# Reading a nanobody interface on a glucan-binding protein

The surface this nanobody covers is rich in tryptophans, set largely in the strands of a glucan-binding protein from Eubacteriales. The target sequence may represent one domain of that protein.

Target: MVYYRWEQINNAWFAFDADGYAKEGFLFDANYNGWFYVDINSGMKTGWQQINGKWYYFNPVSDGRRGVMLADAWIDGWYVDKNGIWNGKEKNN

Starting nanobody: EVQLQASGGGFVQPGGSLRLSCAASGAISNVMAMGWFRQAPGKEREFVSAIVDNGGETHYYADSVKGRFTISRDNSKNTVYLQMNSLRAEDTATYYCAWLIVDSSGRLRTYWGQGTQVTVSS

Structure prediction before any mutation:
């Protein structure tokens, strides 16, 4: 089971492991049962993000799950698949 | 704010060609997709063609225009084009460009141009 210490530094959230090391990239946190993306400079990402050429959507709402990647879900008429990836124009536009 | 200016429409005989342009101006950030839709009087707006940025450029076409229309872009001018060849009467419509743009906060918005009229008549 993997989970992180989340700390807010200059209005940006960063994730630290149990040894106190800052983590970046795609991070799965068992406490949220979900994926996050953290940029080492700007912190936790929210909203639509293009990562390695693919588009993902991270919850932007401060509802206790901010930053959690949406998967197999509809966001205002746009679909992200079970891996969180937007698949282009296969669905409604 | 982003503004789209579409141009290049006109009157043409069947079999003719037209090239549409759609220039974007303003606060243009991450462009997720850009493309063209059309609407004939009394009909629903329908998809024509799009360029999608999903790690490379993917070009999509409605079945009714495949092989006749070609979408392209010029990033230096923030412009998308639609080359329309072998035009038919059923291509008569107002053509609208649309851009999907993600701002710095991760919010997705669709921007629409005013439209440009294409009329194919003998």
């Amino acid at each position: 089971m993997v989970y992180y210490r989340w700390e807010q530094i200059n209005n940006a959230w960063f994730a630290f492991d149990a040894d106190g090391y800052a983590k970046e990239g795609f991070l799965f946190d068992a406490n949220y049962n979900g994926w996050f993306y953290v940029d080492i400079n700007s912190g936790m990402k929210t909203g639509w993000q293009q990562i390695n050429g693919k588009w993902y959507y991270f919850n932007p709402v401060s509802d206790g799950r901010r930053g959690v990647m949406l998967a197999d879900a509809w966001i205002d008429g746009w679909y992200v698949d079970k891996n969180g990836i937007w698949n282009g124009k296969e669905k409604n536009n | 704010e982003v503004q789209l200016q579409a141009s290049g429409g006109g009157f043409v005989q069947p079999g003719g060609s037209l090239r549409l342009s759609c220039a974007a101006s303003g606060a243009i950030s991450n462009v997720m997709a850009m493309g063209w839709f059309r609407q004939a009087p009394g009909k629903e707006r329908e998809f024509v063609s799009a360029i999608v940025d999903n790690g490379g450029e993917t070009h999509y076409y409605a079945d009714s225009v495949k092989g006749r229309f070609t979408i392209s872009r010029d990033n230096s001018k923030n412009t998308v084009y639609l080359q329309m060849n072998s035009l038919r009467a059923e291509d008569t419509a107002t053509y609208y460009c649309a851009w999907l743009i993600v701002d710095s906060s991760g919010r997705l918005r669709t921007y629409w141009g005013q439209g440009t009229q294409v009329t194919v008549s003998s």

Numbering is sequential along each chain, with no antibody scheme. At the outset, the binder's CDR1 rests on target Trp48, Trp55 and Trp86. CDR2 meets target Gln50, Gly53, Trp55 and Trp86, while CDR3 lies against Trp48, Trp55 and Trp78.

All structures and binding outcomes here are computed, not measured. Each round alters the incumbent, the best design so far, which is replaced only when a variant beats it.

## Round 1

Binder Val102 packs against target Trp48 and Trp55, and Leu108 against Trp48 and Trp78. Would V102R + L108N outcompete the starting design?

No, it is predicted to lose badly, and no reliable complex emerges. Polar groups probably suit these aromatic contacts poorly, though neither change is tested alone.

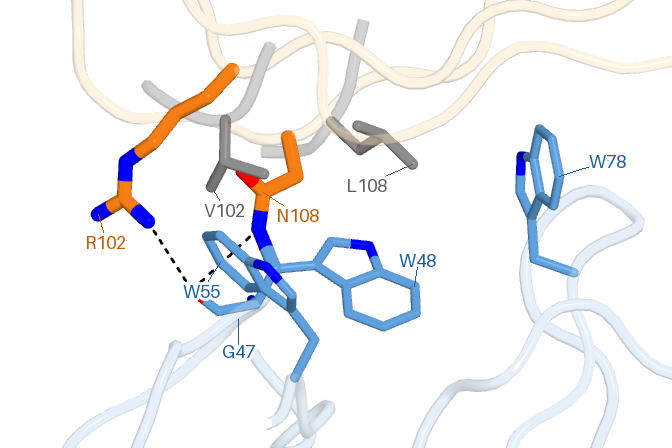
V102R + L108N near target Trp48, Trp55 and Trp78, with old side chains gray, new ones orange and target residues blue. Only one of the repeated predictions is pictured each time, with dashes for its possible hydrogen bonds; the description keeps to bonds found in a majority of the models.

## Round 2

Binder Asn54 grazes target Gly53 and Lys54, while Leu100 rests on Trp78. Does N54H + L100T improve complementarity?

No, predicted binding worsens. The variant cannot be placed with confidence, so contacts offer no explanation.

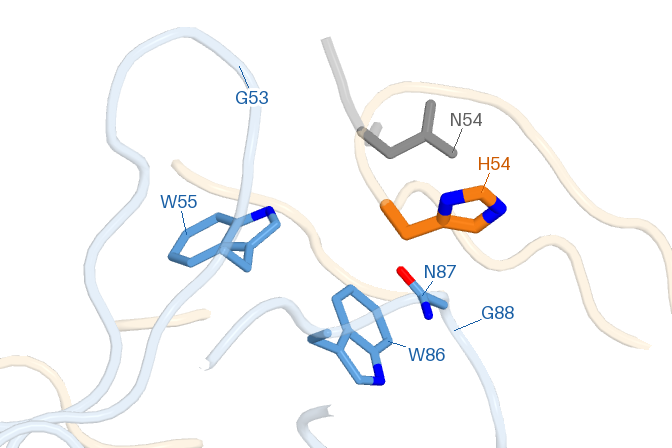
N54H near target Gly53, Trp55 and Trp86.

## Round 3

Binder Ala50 has no steady partner, and Gly106 shares a backbone hydrogen bond with target Trp48. Suppose A50R + G106T were introduced: what would happen to binding?

It is predicted to improve greatly, and this variant becomes the incumbent. Arg50 packs on target Trp78, hydrogen-bonds to the Gly88 backbone and forms a salt bridge with Glu90. Thr106 keeps the Trp48 bond, adds one to the target's Thr46 backbone and packs on Gly47. Binder Phe47 gains target Asn93, while binder Asn30 leaves Trp55. Both larger side chains plausibly reach unused surface.

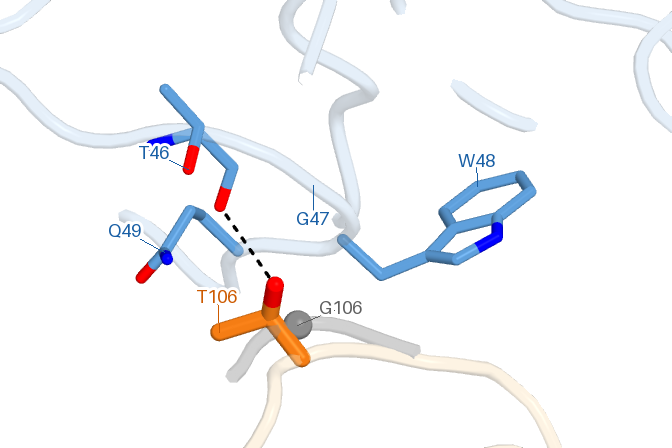
G106T beside target Thr46, Gly47 and Trp48.

## Round 4

Binder Arg50 engages target Trp78, Gly88 and Glu90, and Leu100 also touches Trp78. Would R50E + L100V outcompete the incumbent?

No, it is expected to fall far behind. Val100 still meets Trp78, but Glu50 loses arginine's contacts and puts negative charge near target Glu90. Binder Phe47 and Tyr60 also lose contacts, although Asn30 regains one. Repulsion is a likely contributor.

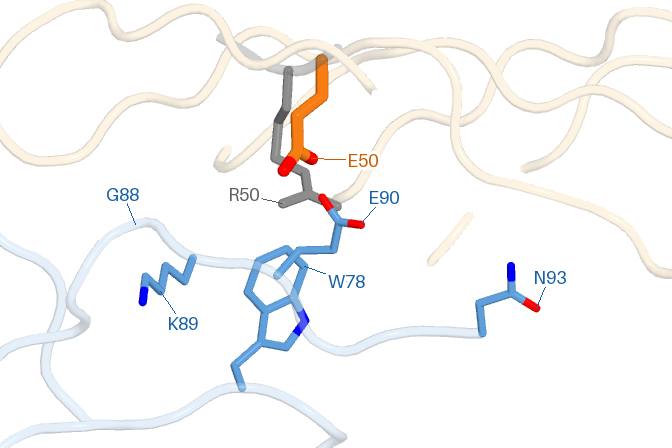
R50E near target Trp78, Gly88 and Glu90.

## Round 5

Binder Arg50 pairs with target Glu90, and Asn54 makes a backbone hydrogen bond with target Lys54. Does R50Y + N54E give a better fit?

No, modelled binding worsens sharply. Tyr50 retains the Trp78 packing and Gly88 bond but cannot form a salt bridge, though binder Phe37 now touches Glu90. Glu54 only skims the target. Either lost interaction could matter.

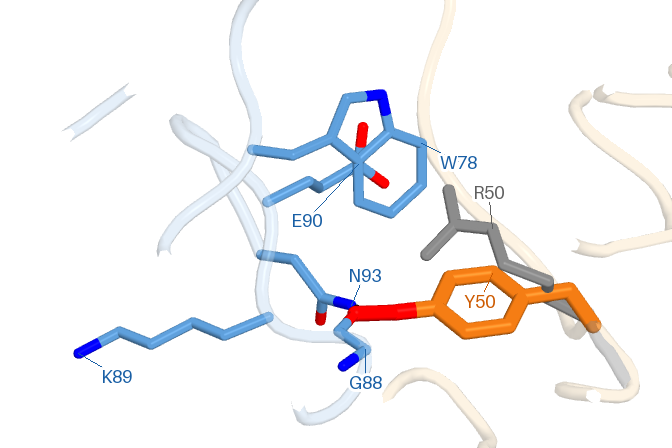
R50Y near target Trp78, Gly88 and Glu90.

## Round 6

Binder Leu108 spans target Trp48 and Trp78. Suppose L108R were introduced: how would binding respond?

The prediction is that it weakens. Arg108 keeps Trp78 but loses Trp48, suggesting that leucine's compact, branched shape fits better between the rings.

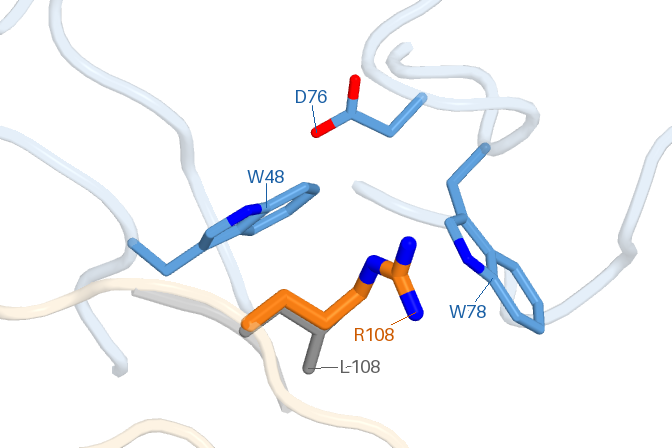
L108R near target Trp48, Asp76 and Trp78.

## Round 7

Binder Asn54 has its backbone hydrogen bond with target Lys54. Would N54E alone outcompete the incumbent?

No, it is predicted to lose. Glu54 merely brushes target Gly53 and Lys54, and the lost bond may account for the cost. The drop is smaller than in round 5, implying that R50Y did additional harm there.

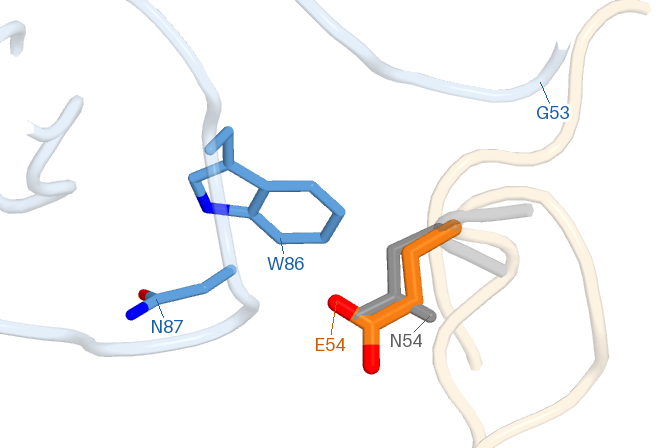
N54E near target Gly53, Trp86 and Asn87.

## Round 8

Binder Arg50 reaches target Trp78, Gly88 and Glu90. Does reverting it with R50A improve complementarity?

No, computed binding becomes much worse. Ala50 makes no lasting contact, and binder Tyr60 leaves target Lys89. With Thr106 still present, this isolates a major contribution from arginine.

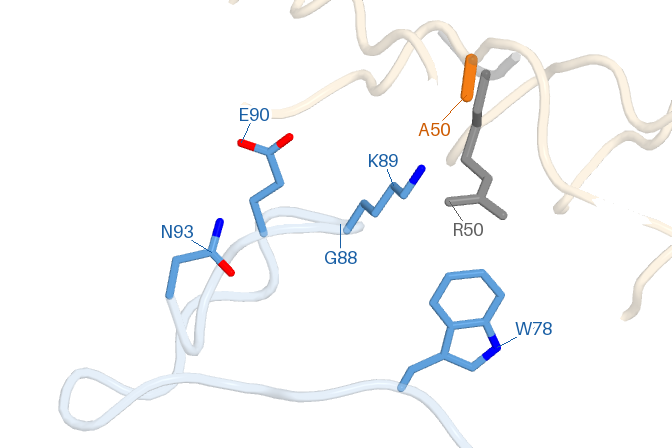
R50A near target Trp78, Gly88 and Glu90.

## Round 9

Binder Arg50 meets target Trp78, Gly88 and Glu90, while Asn54 bonds with Lys54. What would R50A + N54G do to binding?

It is expected to weaken greatly, and the pose becomes uncertain. Removing arginine is already costly, so glycine's share is unknown.

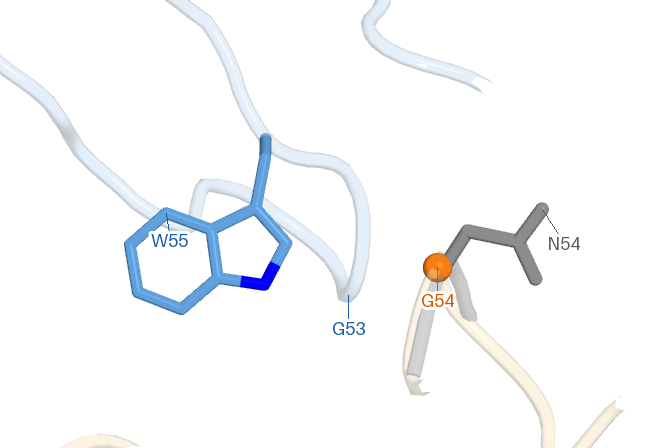
N54G near target Gly53 and Trp55.

## Round 10

Binder Leu100 packs against target Trp78. Would L100D outcompete the incumbent?

Yes, it is predicted to win, and Asp100 is carried forward with Arg50 and Thr106. Aspartate still packs on Trp78. Binder Asn30 regains target Trp55, while Phe47 loses Asn93 and Arg50 loses its Glu90 salt bridge. These contacts do not readily explain the gain.

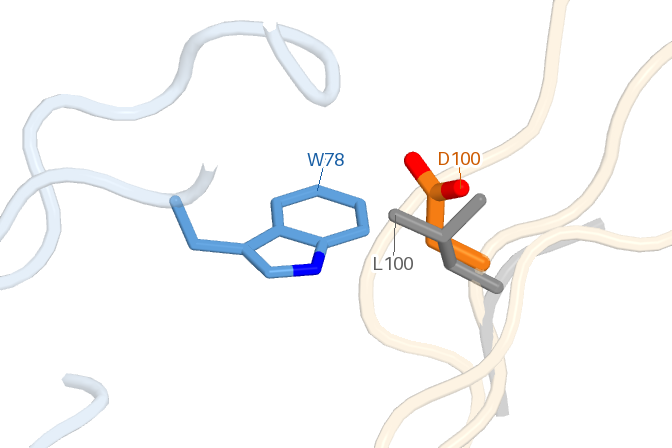
L100D beside target Trp78.

## Round 11

In the new incumbent, binder Val102 touches target Trp48 and Trp55, and Leu108 touches just Trp48. Does V102L + L108F improve complementarity?

No, predicted binding drops steeply. Leu102 keeps both partners, but Phe108 trades Trp48 for target Asp76 and Trp78. Binder Thr106 loses its contacts, with Ser105 taking over the Trp48 backbone bond. The extra bulk seems to displace CDR3.

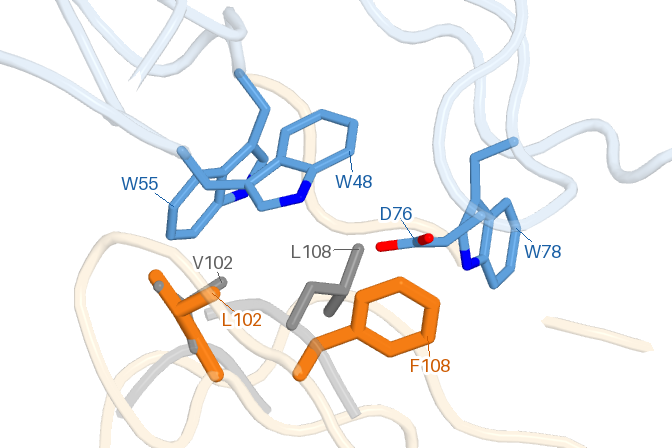
V102L + L108F near target Trp48, Trp55, Asp76 and Trp78.

## Round 12

Binder Asn54 now hydrogen-bonds to the backbones of target Trp55 and Trp86 and packs on Trp86. Thr106 holds target Thr46, Gly47 and Trp48. Suppose N54Y + T106G were introduced: what would follow?

Binding is predicted to weaken greatly. Tyr54 packs on target Ile85, Trp86 and Gly88 without asparagine's bonds, and Gly106 retains only the Trp48 bond. The added packing apparently cannot repay the combined losses.

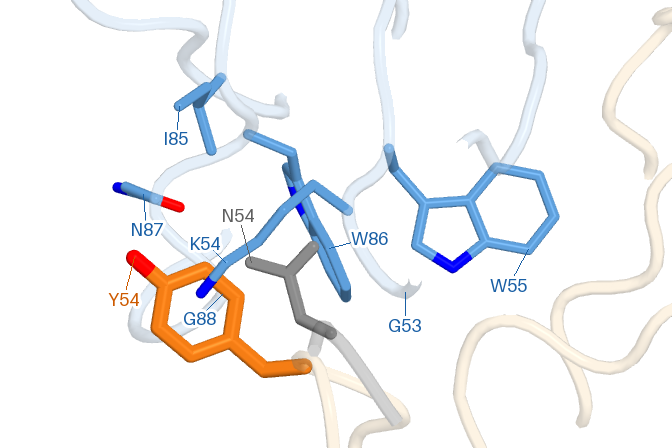
N54Y near target Trp55, Ile85, Trp86 and Gly88.

## Round 13

Binder Val52 packs on target Trp86 and Gly88. Would V52K outcompete the incumbent?

No, it is expected to lose by a wide margin. Yet Lys52 keeps both contacts, bonds to the Gly88 backbone and forms a salt bridge with target Glu90, as Arg50 again does. The contacts leave this unexplained, though stripping water from a lysine at a packed site may be costly.

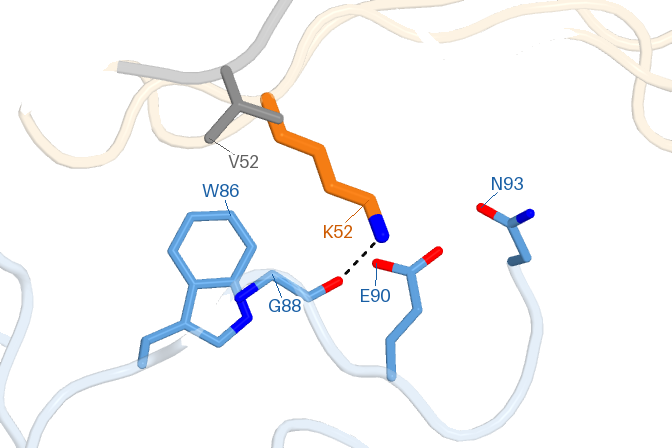
V52K near target Trp86, Gly88 and Glu90.

## Round 14

Binder Leu108 rests on target Trp48. Does L108F alone improve the fit?

No, modelled binding worsens greatly. Phe108 again leaves Trp48 for target Asp76 and Trp78, perhaps because its ring cannot fit where leucine sits. This change could suffice to explain round 11's loss, leaving V102L unresolved.

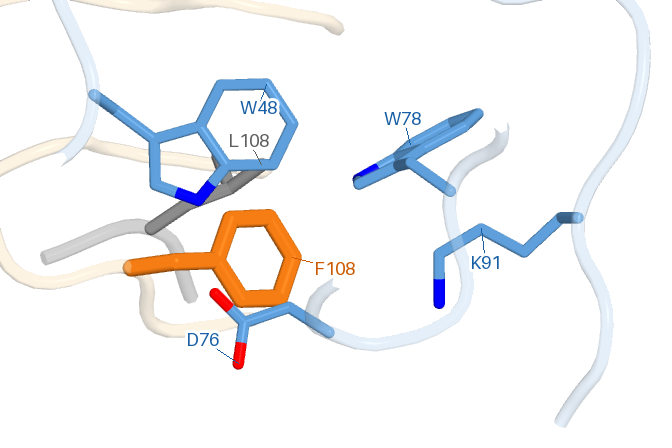
L108F near target Trp48, Asp76 and Trp78.

## Round 15

Binder Arg50 now only brushes target Gly88, Lys89 and Glu90, while Thr106 holds Thr46, Gly47 and Trp48. What would R50A + T106G do to binding?

It is predicted to weaken severely, with no dependable pose. Asp100 apparently cannot compensate for undoing both changes from round 3.

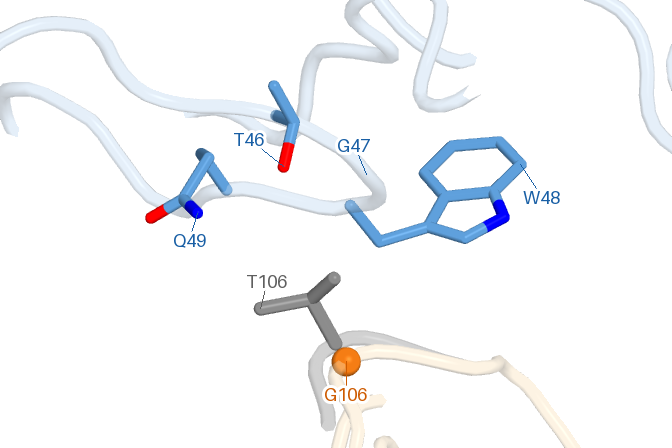
T106G near target Thr46, Gly47 and Trp48, with the variant laid onto the earlier design's pose.

## Round 16

Binder Ala33 lightly touches target Trp86, and Leu108 packs on Trp48. Would A33I + L108D outcompete the incumbent?

No, it is predicted to trail far behind. Ile33 packs on target Trp78 and Trp86, while binder Asp100 loses Trp78. Asp108 keeps Trp48 but sits near the negative charge of target Asp76. Crowding, repulsion or both may be responsible.

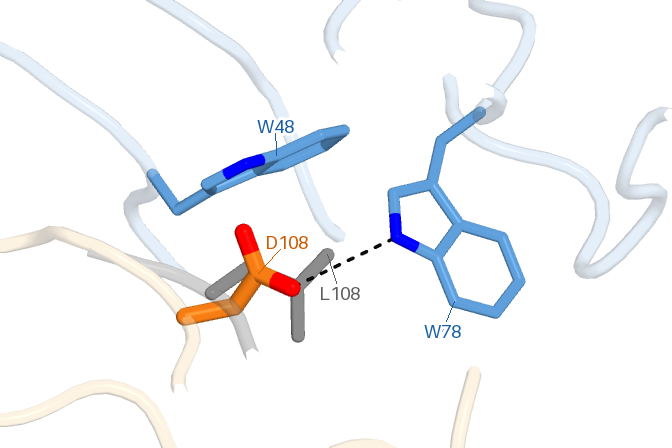
L108D near target Trp48 and Trp78.

## Round 17

Binder Arg50 skims the target from Gly88 to Glu90, and Thr106 lies along Thr46 to Trp48. Does R50S + T106M improve complementarity?

No, computed binding is far worse, and the complex is too uncertain to interpret. Serine lacks arginine's reach and methionine lacks threonine's hydroxyl, but their effects cannot be separated.

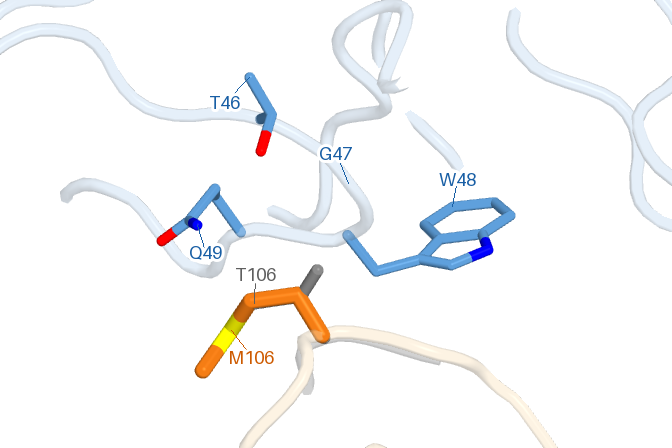
T106M near target Thr46, Gly47 and Trp48.

## Round 18

Binder Asp53 hydrogen-bonds to target Gln50 and has a backbone bond with Trp55. Suppose D53F were introduced: what would happen to binding?

Little change is predicted, so the incumbent stays. Phe53 loses the Gln50 bond but keeps the one with Trp55, suggesting that the side-chain bond is dispensable.

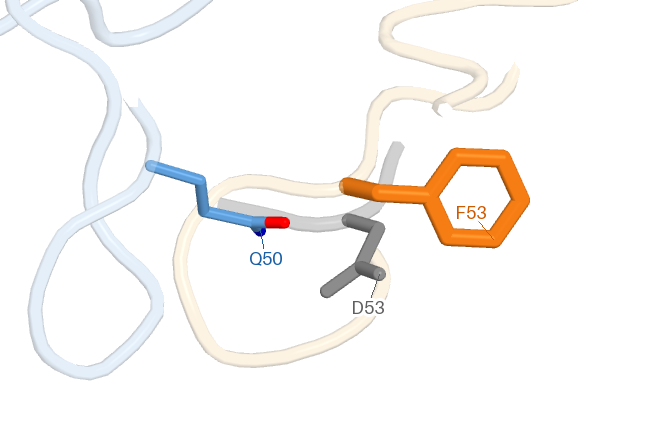
D53F beside target Gln50.

## What this target wants

The best design carries A50R + L100D + G106T. Its modelled interface is confident, and it is predicted to bind far better than the start.

Final nanobody: EVQLQASGGGFVQPGGSLRLSCAASGAISNVMAMGWFRQAPGKEREFVSRIVDNGGETHYYADSVKGRFTISRDNSKNTVYLQMNSLRAEDTATYYCAWDIVDSSTRLRTYWGQGTQVTVSS

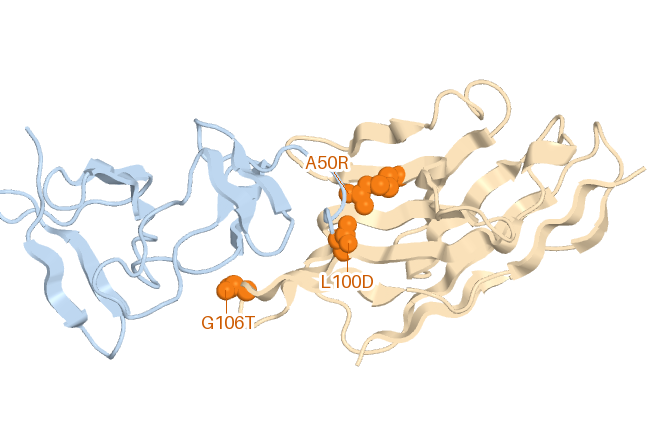
The whole final complex, with the target pale blue, the binder pale orange and side chains that differ from the start as orange spheres.

The predictions favor modest nonpolar side chains against the target's tryptophans: binder Val52 on Trp86, and Val102 and Leu108 on Trp48. Binder Met32 and Asn30 also pack on the rings, but are never varied. Small polar side chains suit exposed target backbone, with binder Asn54 bonding to Trp55 and Trp86, and Thr106 to Thr46, although threonine's contribution is never isolated.

Arginine is favored at binder position 50, even though its contacts fade in the final model. Aspartate is preferred to leucine at 100 for unclear reasons, and position 53 tolerates phenylalanine.

The predictions argue against lysine at binder position 52, glutamate at 54, and alanine at 50. At 108, they disfavor arginine and phenylalanine, both of which lose target Trp48. Paired changes also caution against placing acids near target Glu90 or Asp76. Extra contacts alone do not guarantee better predicted binding on this surface.